The binder covers a surface of thiamine-triphosphatase made up of two exposed strand edges, the face of a neighbouring helix and the loops around them. The strands offer backbone hydrogen bonds and several glutamates, while the helix presents a largely nonpolar patch.

Target sequence: MAQGLIEVERKFIPGPATEERLQELGSTLEHQITFRDSYYDTPELRLMRADHWLRQREGSGWELKCPGAAGVSGPHTEYMELTAEPAIVAKLCEVLGAEVLGAGGMAAVLGPLGLQEVASFVTKRSAWKLVLLGAEELPLRVDLDTADFGYAVGEVEALVHEEAEVPTALEKIHSLSSLLGVPAQEKPPAKLIVYLQRFQPQDYELLLEVNRSRETTGSQTSRQ

The starting design is a 64-residue minibinder with one strand followed by three helices.

Starting sequence: QEKRKINLDFYTEEELKNASTSELEAALKFYEKVLEASEGSSSSSSSSFFRKQYDFIRSLLLSR

The binder's strand pairs with target Glu7 and Glu9 on one side and target Thr77 through Glu81 on the other. Its second and third helices rest on the target helix around Pro167, Leu170 and His174. All structures and binding outcomes here are computed predictions, and none has been measured experimentally.

## Mutant 1: position 23

Swapping glutamate 23 to tyrosine likely favors complex formation relative to the starting design. The glutamate, in the binder's second helix, has no lasting contact with the target, whereas the tyrosine lies against target Gly74 and Pro75. A flat ring plausibly suits this loop, where glycine and proline expose backbone and nonpolar surface but offer no charge. This mutant becomes the working design.

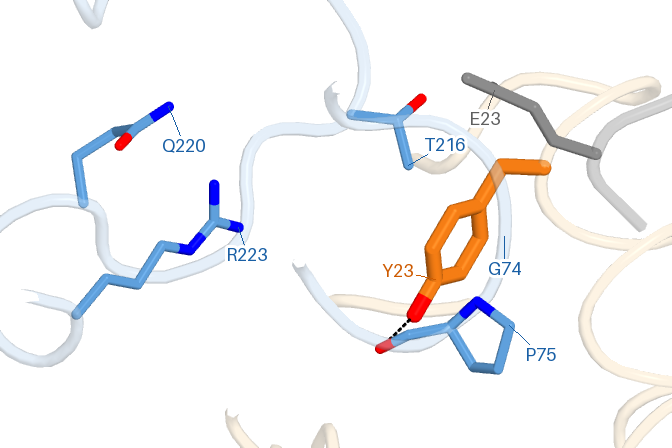
Glutamate 23 to tyrosine near target Gly74 and Pro75, with the old side chain gray, the new one orange and target residues blue. Here and below, any dashes link polar atoms that lie close in one sampled model; only those that persist from model to model count as bonds in the text.

## Mutant 2: positions 8 and 38

Introducing two swaps, leucine 8 to valine and serine 38 to threonine, increases the binder's predicted affinity. At the end of the binder's strand, valine keeps the backbone pairing with target Glu9 and the contact with target Leu170, but no longer reaches target Val8 or Ile173. In the second helix, threonine settles against target Glu171, which serine only grazes.

Binder Ser46 also gains contact with that glutamate, and a hydrogen bond from the binder's Phe10 backbone to target Lys187, seen in the starting design, reappears. Neither swap can be credited alone, and both enter the working design.

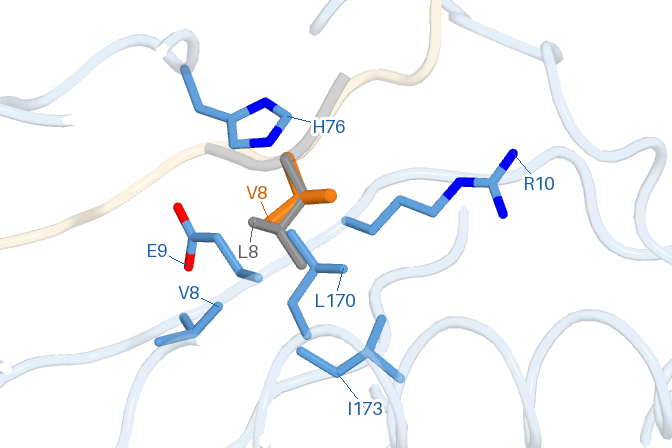
Leucine 8 to valine among target Val8, Glu9, Leu170 and Ile173.

## Mutant 3: positions 4 and 46

If arginine 4 is changed to histidine and serine 46 to tyrosine, binding is expected to go down. On the binder's strand, histidine still touches target Ile6 and Met80 but loses arginine's salt bridges to target Glu78 and Glu163 and a backbone bond to target Leu5. In the third helix, tyrosine rests on target Ser175, giving up serine's hydrogen bonds to target Glu171 and Ser175. Either set of lost polar contacts could be responsible, and neither swap is kept.

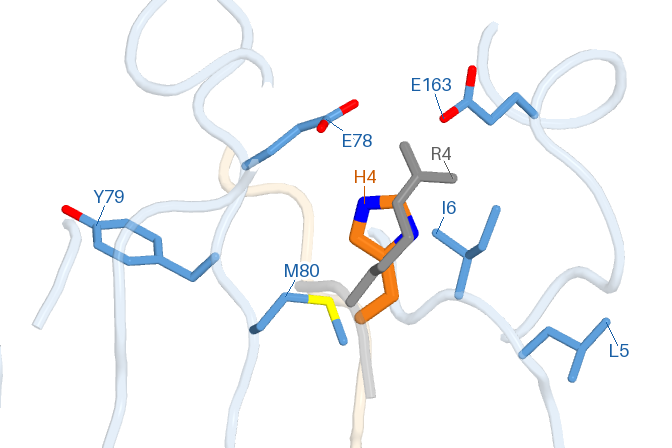
Arginine 4 to histidine beside target Ile6, Glu78, Met80 and Glu163.

## Mutant 4: position 22

Applied to the working design, serine 22 to glutamate is predicted to be binding-neutral. Neither side chain makes a persistent target contact from this spot in the second helix, so the added charge has no evident partner. Serine stays.

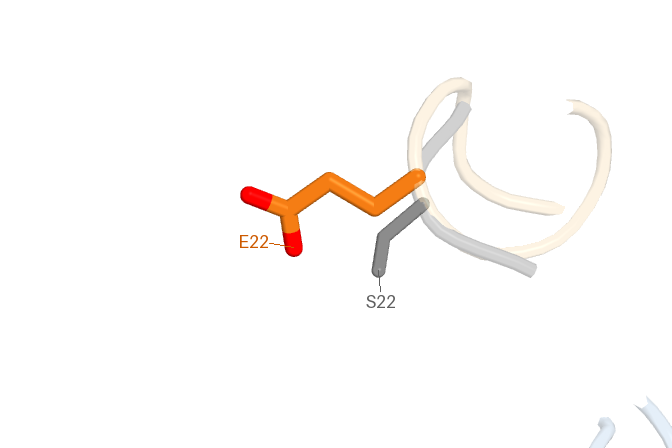
Serine 22 to glutamate, with no target residue near enough to draw.

## Mutant 5: position 26

With alanine 26 swapped to serine, the binder is predicted to perform like the working design. Alanine, in the second helix, skims the target loop from Ser73 to Pro75. Serine sits more firmly against target Ser73, but neighbouring binder Ala27 loses contact with target Pro75. These and other small shifts may offset one another, and the swap is set aside.

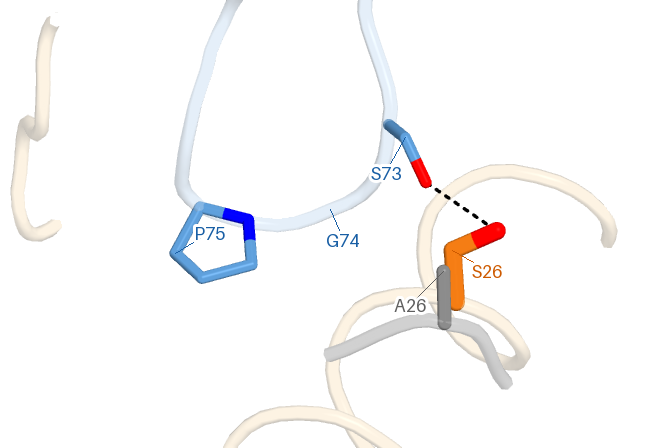
Alanine 26 to serine next to target Ser73, Gly74 and Pro75.

## Mutant 6: position 8

Swapping valine 8 to threonine likely disfavors complex formation. Threonine retains the strand pairing and the contact with target Leu170, adds a hydrogen bond to the backbone of target Glu9 and touches target His76. However, binder Phe10 loses its backbone bond to target Lys187. That loss, or the cost of placing a hydroxyl in partly nonpolar surroundings, may outweigh the new bond. Valine is retained.

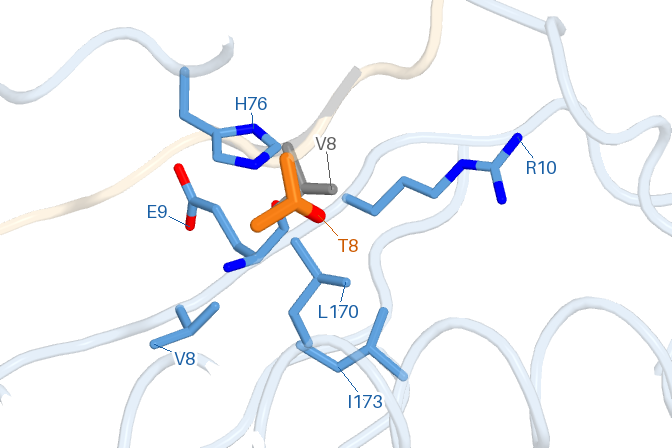
Valine 8 to threonine among target Glu9, His76 and Leu170.

## Mutant 7: position 1

Introducing the glutamine 1 to methionine swap leaves predicted affinity essentially unchanged. The binder's first residue bonds to target Thr83 through its backbone, which methionine supplies just as glutamine does. The working design keeps glutamine.

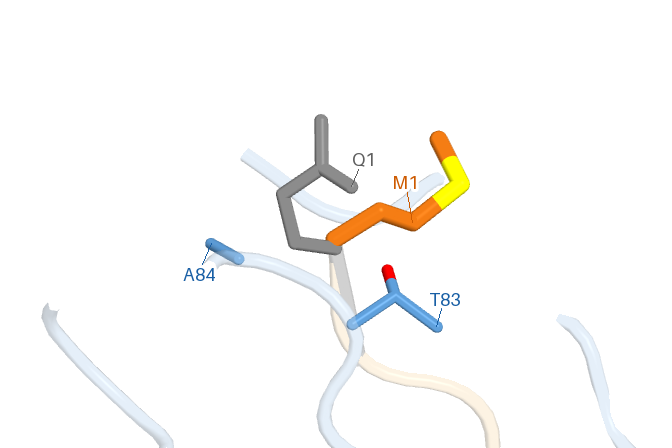
Glutamine 1 to methionine beside target Thr83 and Ala84.

## Mutant 8: position 37

If alanine 37 is changed to methionine, binding is expected to stay flat. Alanine, late in the second helix, only brushes target Pro167 and Thr168, while methionine makes fuller contact with the proline. Restraining a long, flexible side chain may cost about as much as that contact returns. The swap is not carried forward.

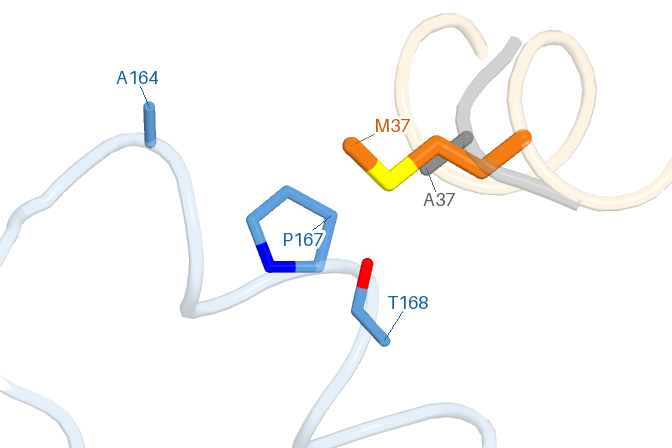
Alanine 37 to methionine near target Ala164, Pro167 and Thr168.

## Mutant 9: position 8

Applied to the working design, valine 8 to tryptophan is predicted to disfavor binding. The large ring reaches target Pro75 and His76, and both the backbone bond to target Glu9 and the contact with target Leu170 survive. As with threonine, the bond from binder Phe10 to target Lys187 disappears, suggesting that the swap disturbs the loop following the binder's strand. Valine again stays.

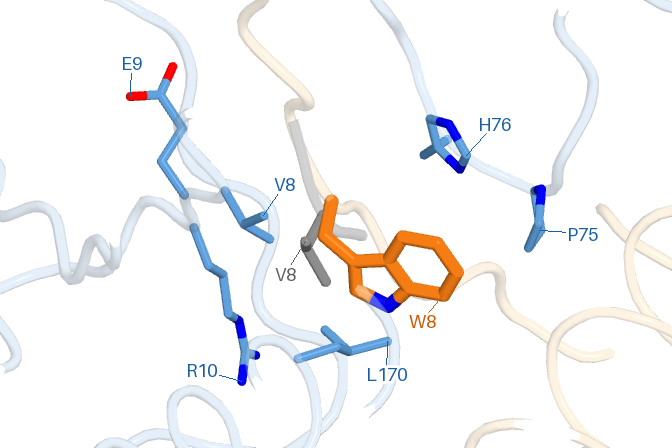
Valine 8 to tryptophan among target Glu9, Pro75, His76 and Leu170.

## Mutant 10: positions 7 and 8

With asparagine 7 swapped to serine and valine 8 to phenylalanine, the modelled binder performs like the working design. Serine preserves the backbone pairing with target Thr77, adds a hydrogen bond to target Glu9 and touches target Arg223. Phenylalanine fits against target Val8, His76 and Leu170, while further up the strand binder Lys5 loses a salt bridge to target Glu7.

An aromatic ring can therefore be accommodated at binder position 8, at least beside serine, although the two effects cannot be separated. Neither swap is adopted.

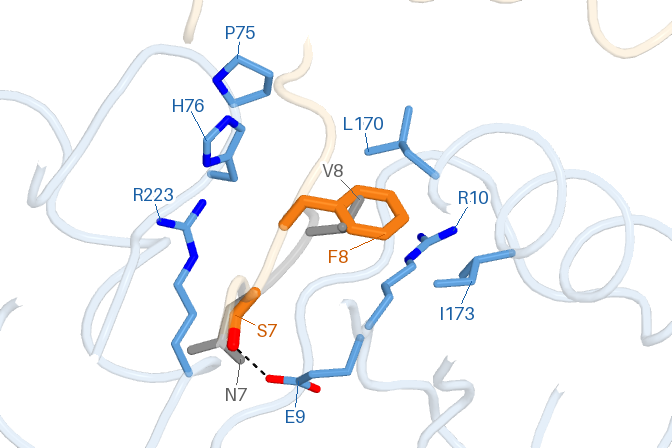
Asparagine 7 to serine and valine 8 to phenylalanine, with target Glu9, His76, Leu170 and Arg223.

## Mutant 11: position 6

Swapping isoleucine 6 to glycine likely favors complex formation. This mid-strand position gives up its side-chain contacts with target Ile6, Glu78 and Val166, keeping only the backbone bonds to target Glu7 and Glu9. Binder Val8 now touches target Arg10, and target Pro75 changes partners, losing binder Tyr23 and Ala27 but gaining a backbone bond with binder Asp9 and contact with binder Phe10.

Glycine usually destabilizes a strand, and the local contacts do not explain the gain. Removing the side chain may let the adjoining segment settle better against the target. This mutant becomes the working design.

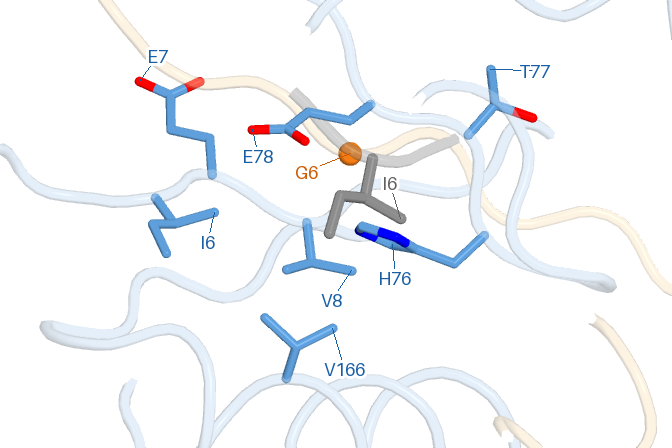
Isoleucine 6 to glycine among target Ile6, Glu7, Glu78 and Val166.

## Mutant 12: position 7

Introducing the asparagine 7 to serine swap on its own sharply decreases predicted affinity. Asparagine pairs with the backbone of target Thr77 and leans on target Arg223. The serine mutant cannot be placed reliably on the target, so no contacts are available to explain the drop. The same swap is tolerated in mutant 10, between binder Ile6 and Phe8, which hints that a strand already carrying glycine is less forgiving. Asparagine is retained.

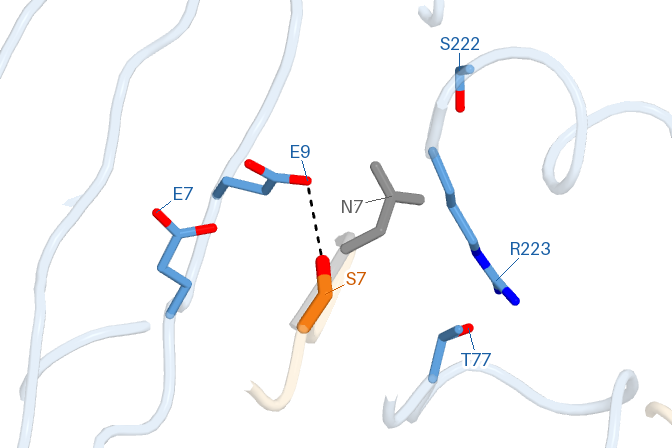
Asparagine 7 to serine near target Glu9, Thr77 and Arg223.

## Mutant 13: position 63

If serine 63 is changed to alanine, computed binding stays about level. The position lies at the far end of the binder's third helix, where neither residue engages the target consistently. The working design is unchanged.

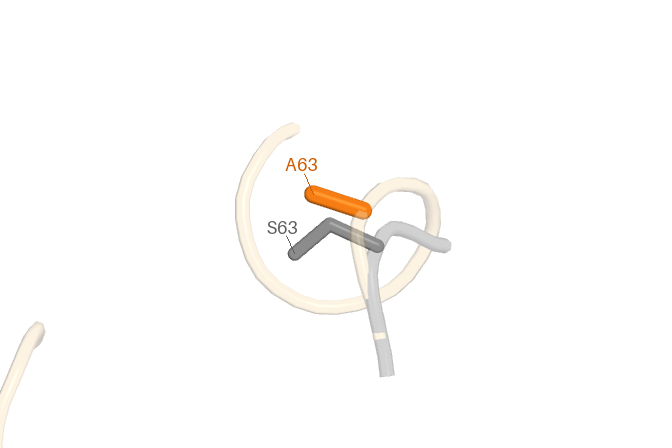
Serine 63 to alanine, with no target residue within drawing range.

## Mutant 14: position 11

Applied to the working design, tyrosine 11 to aspartate is predicted to disfavor binding strongly. From the loop after the binder's strand, tyrosine contacts target Lys187, Thr217 and Gly218 and hydrogen-bonds to target Arg223. Aspartate instead forms a salt bridge with target Lys187 and a backbone hydrogen bond to target Gln185. Binder Phe10 also loses contact with target Pro75 and His174. The new charge pair apparently cannot replace the ring's reach and packing, and tyrosine stays.

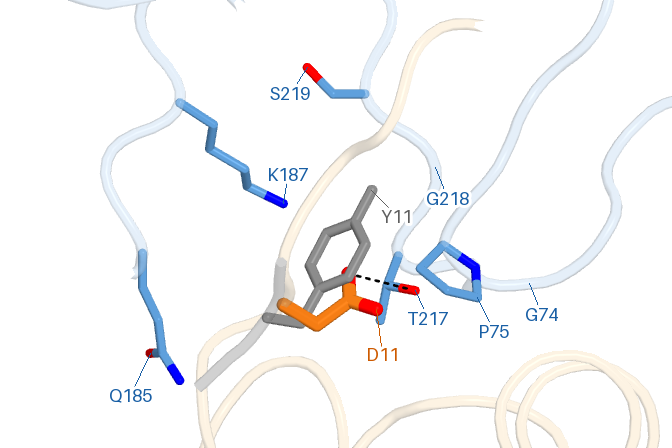
Tyrosine 11 to aspartate among target Gln185, Lys187, Thr217 and Gly218.

## Mutant 15: positions 4 and 20

With arginine 4 swapped to leucine and serine 20 to asparagine, the binder is expected to match the working design. Leucine forfeits the salt bridges to target Glu78 and Glu163 but lies against target Ile6, Glu78 and Met80. In the loop before the second helix, asparagine bonds to the backbone of target Glu215 just as serine does. The salt bridges thus seem replaceable here, so their loss alone may not explain mutant 3. Neither swap is kept.

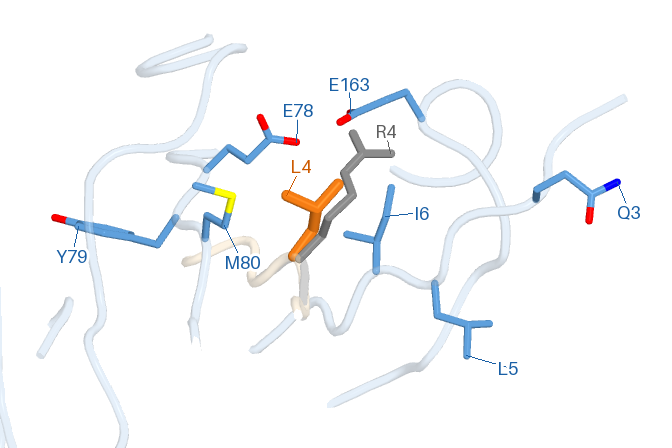
Arginine 4 to leucine beside target Ile6, Glu78, Met80 and Glu163.

## Mutant 16: position 34

Swapping valine 34 to isoleucine likely disfavors complex formation. Both residues contact target Pro167 and Leu170 from the second helix. With isoleucine, however, binder Phe10 loses its packing against target Pro75 and Leu170, as does binder Val8 against target Glu9. The extra carbon may crowd a closely fitted nonpolar cluster. Valine is retained.

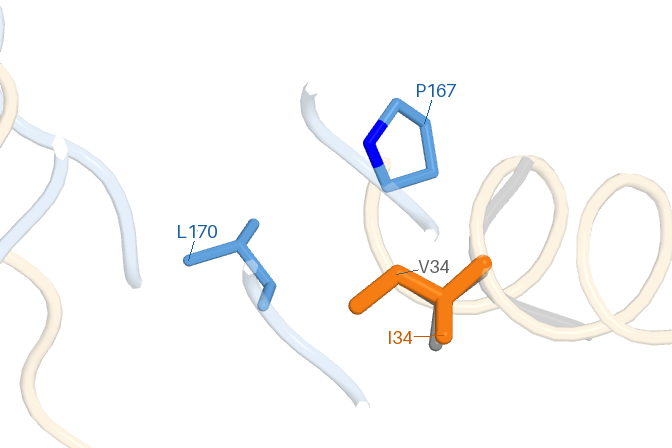
Valine 34 to isoleucine against target Pro167 and Leu170.

## The resulting design

The best design overall is mutant 11, which is predicted to bind far better than the starting design and has a confidently modelled interface. It carries isoleucine 6 to glycine, leucine 8 to valine, glutamate 23 to tyrosine and serine 38 to threonine.

Final sequence: QEKRKGNVDFYTEEELKNASTSYLEAALKFYEKVLEATEGSSSSSSSSFFRKQYDFIRSLLLSR

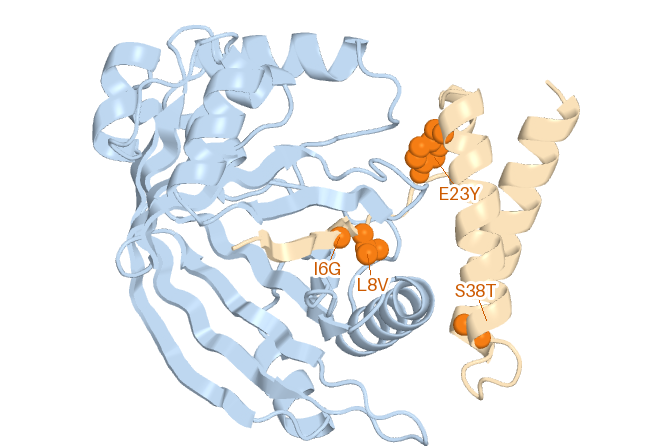
The whole final complex, with the target pale blue, the binder pale orange and side chains that differ from the start as orange spheres.

## What the target wants

The predictions favor a binder strand that pairs through its backbone with both target strand edges, with Gly6, Asn7 and Val8 the best combination tried. Binder Arg4 and Lys5 meet the target's glutamates, although leucine at position 4 is tolerated in a double mutant.

Beyond the strand, they favor aromatic rings against the target's loops, with binder Tyr23 near target Gly74 and binder Tyr11 spanning target Lys187, Thr217 and Arg223. Nonpolar binder residues Val8, Phe10, Phe30, Val34 and Phe50 surround target Leu170, while the binder's small polar Thr38 and Ser46 border the patch at target Glu171.

The changes most strongly disfavored are aspartate at binder position 11 and serine at 7 when it lies between glycine and valine. The predictions also argue against threonine or tryptophan at 8, isoleucine at 34, and histidine at 4 combined with tyrosine at 46. The swaps tried at the binder's peripheral positions 1, 22, 26, 37 and 63 make little predicted difference.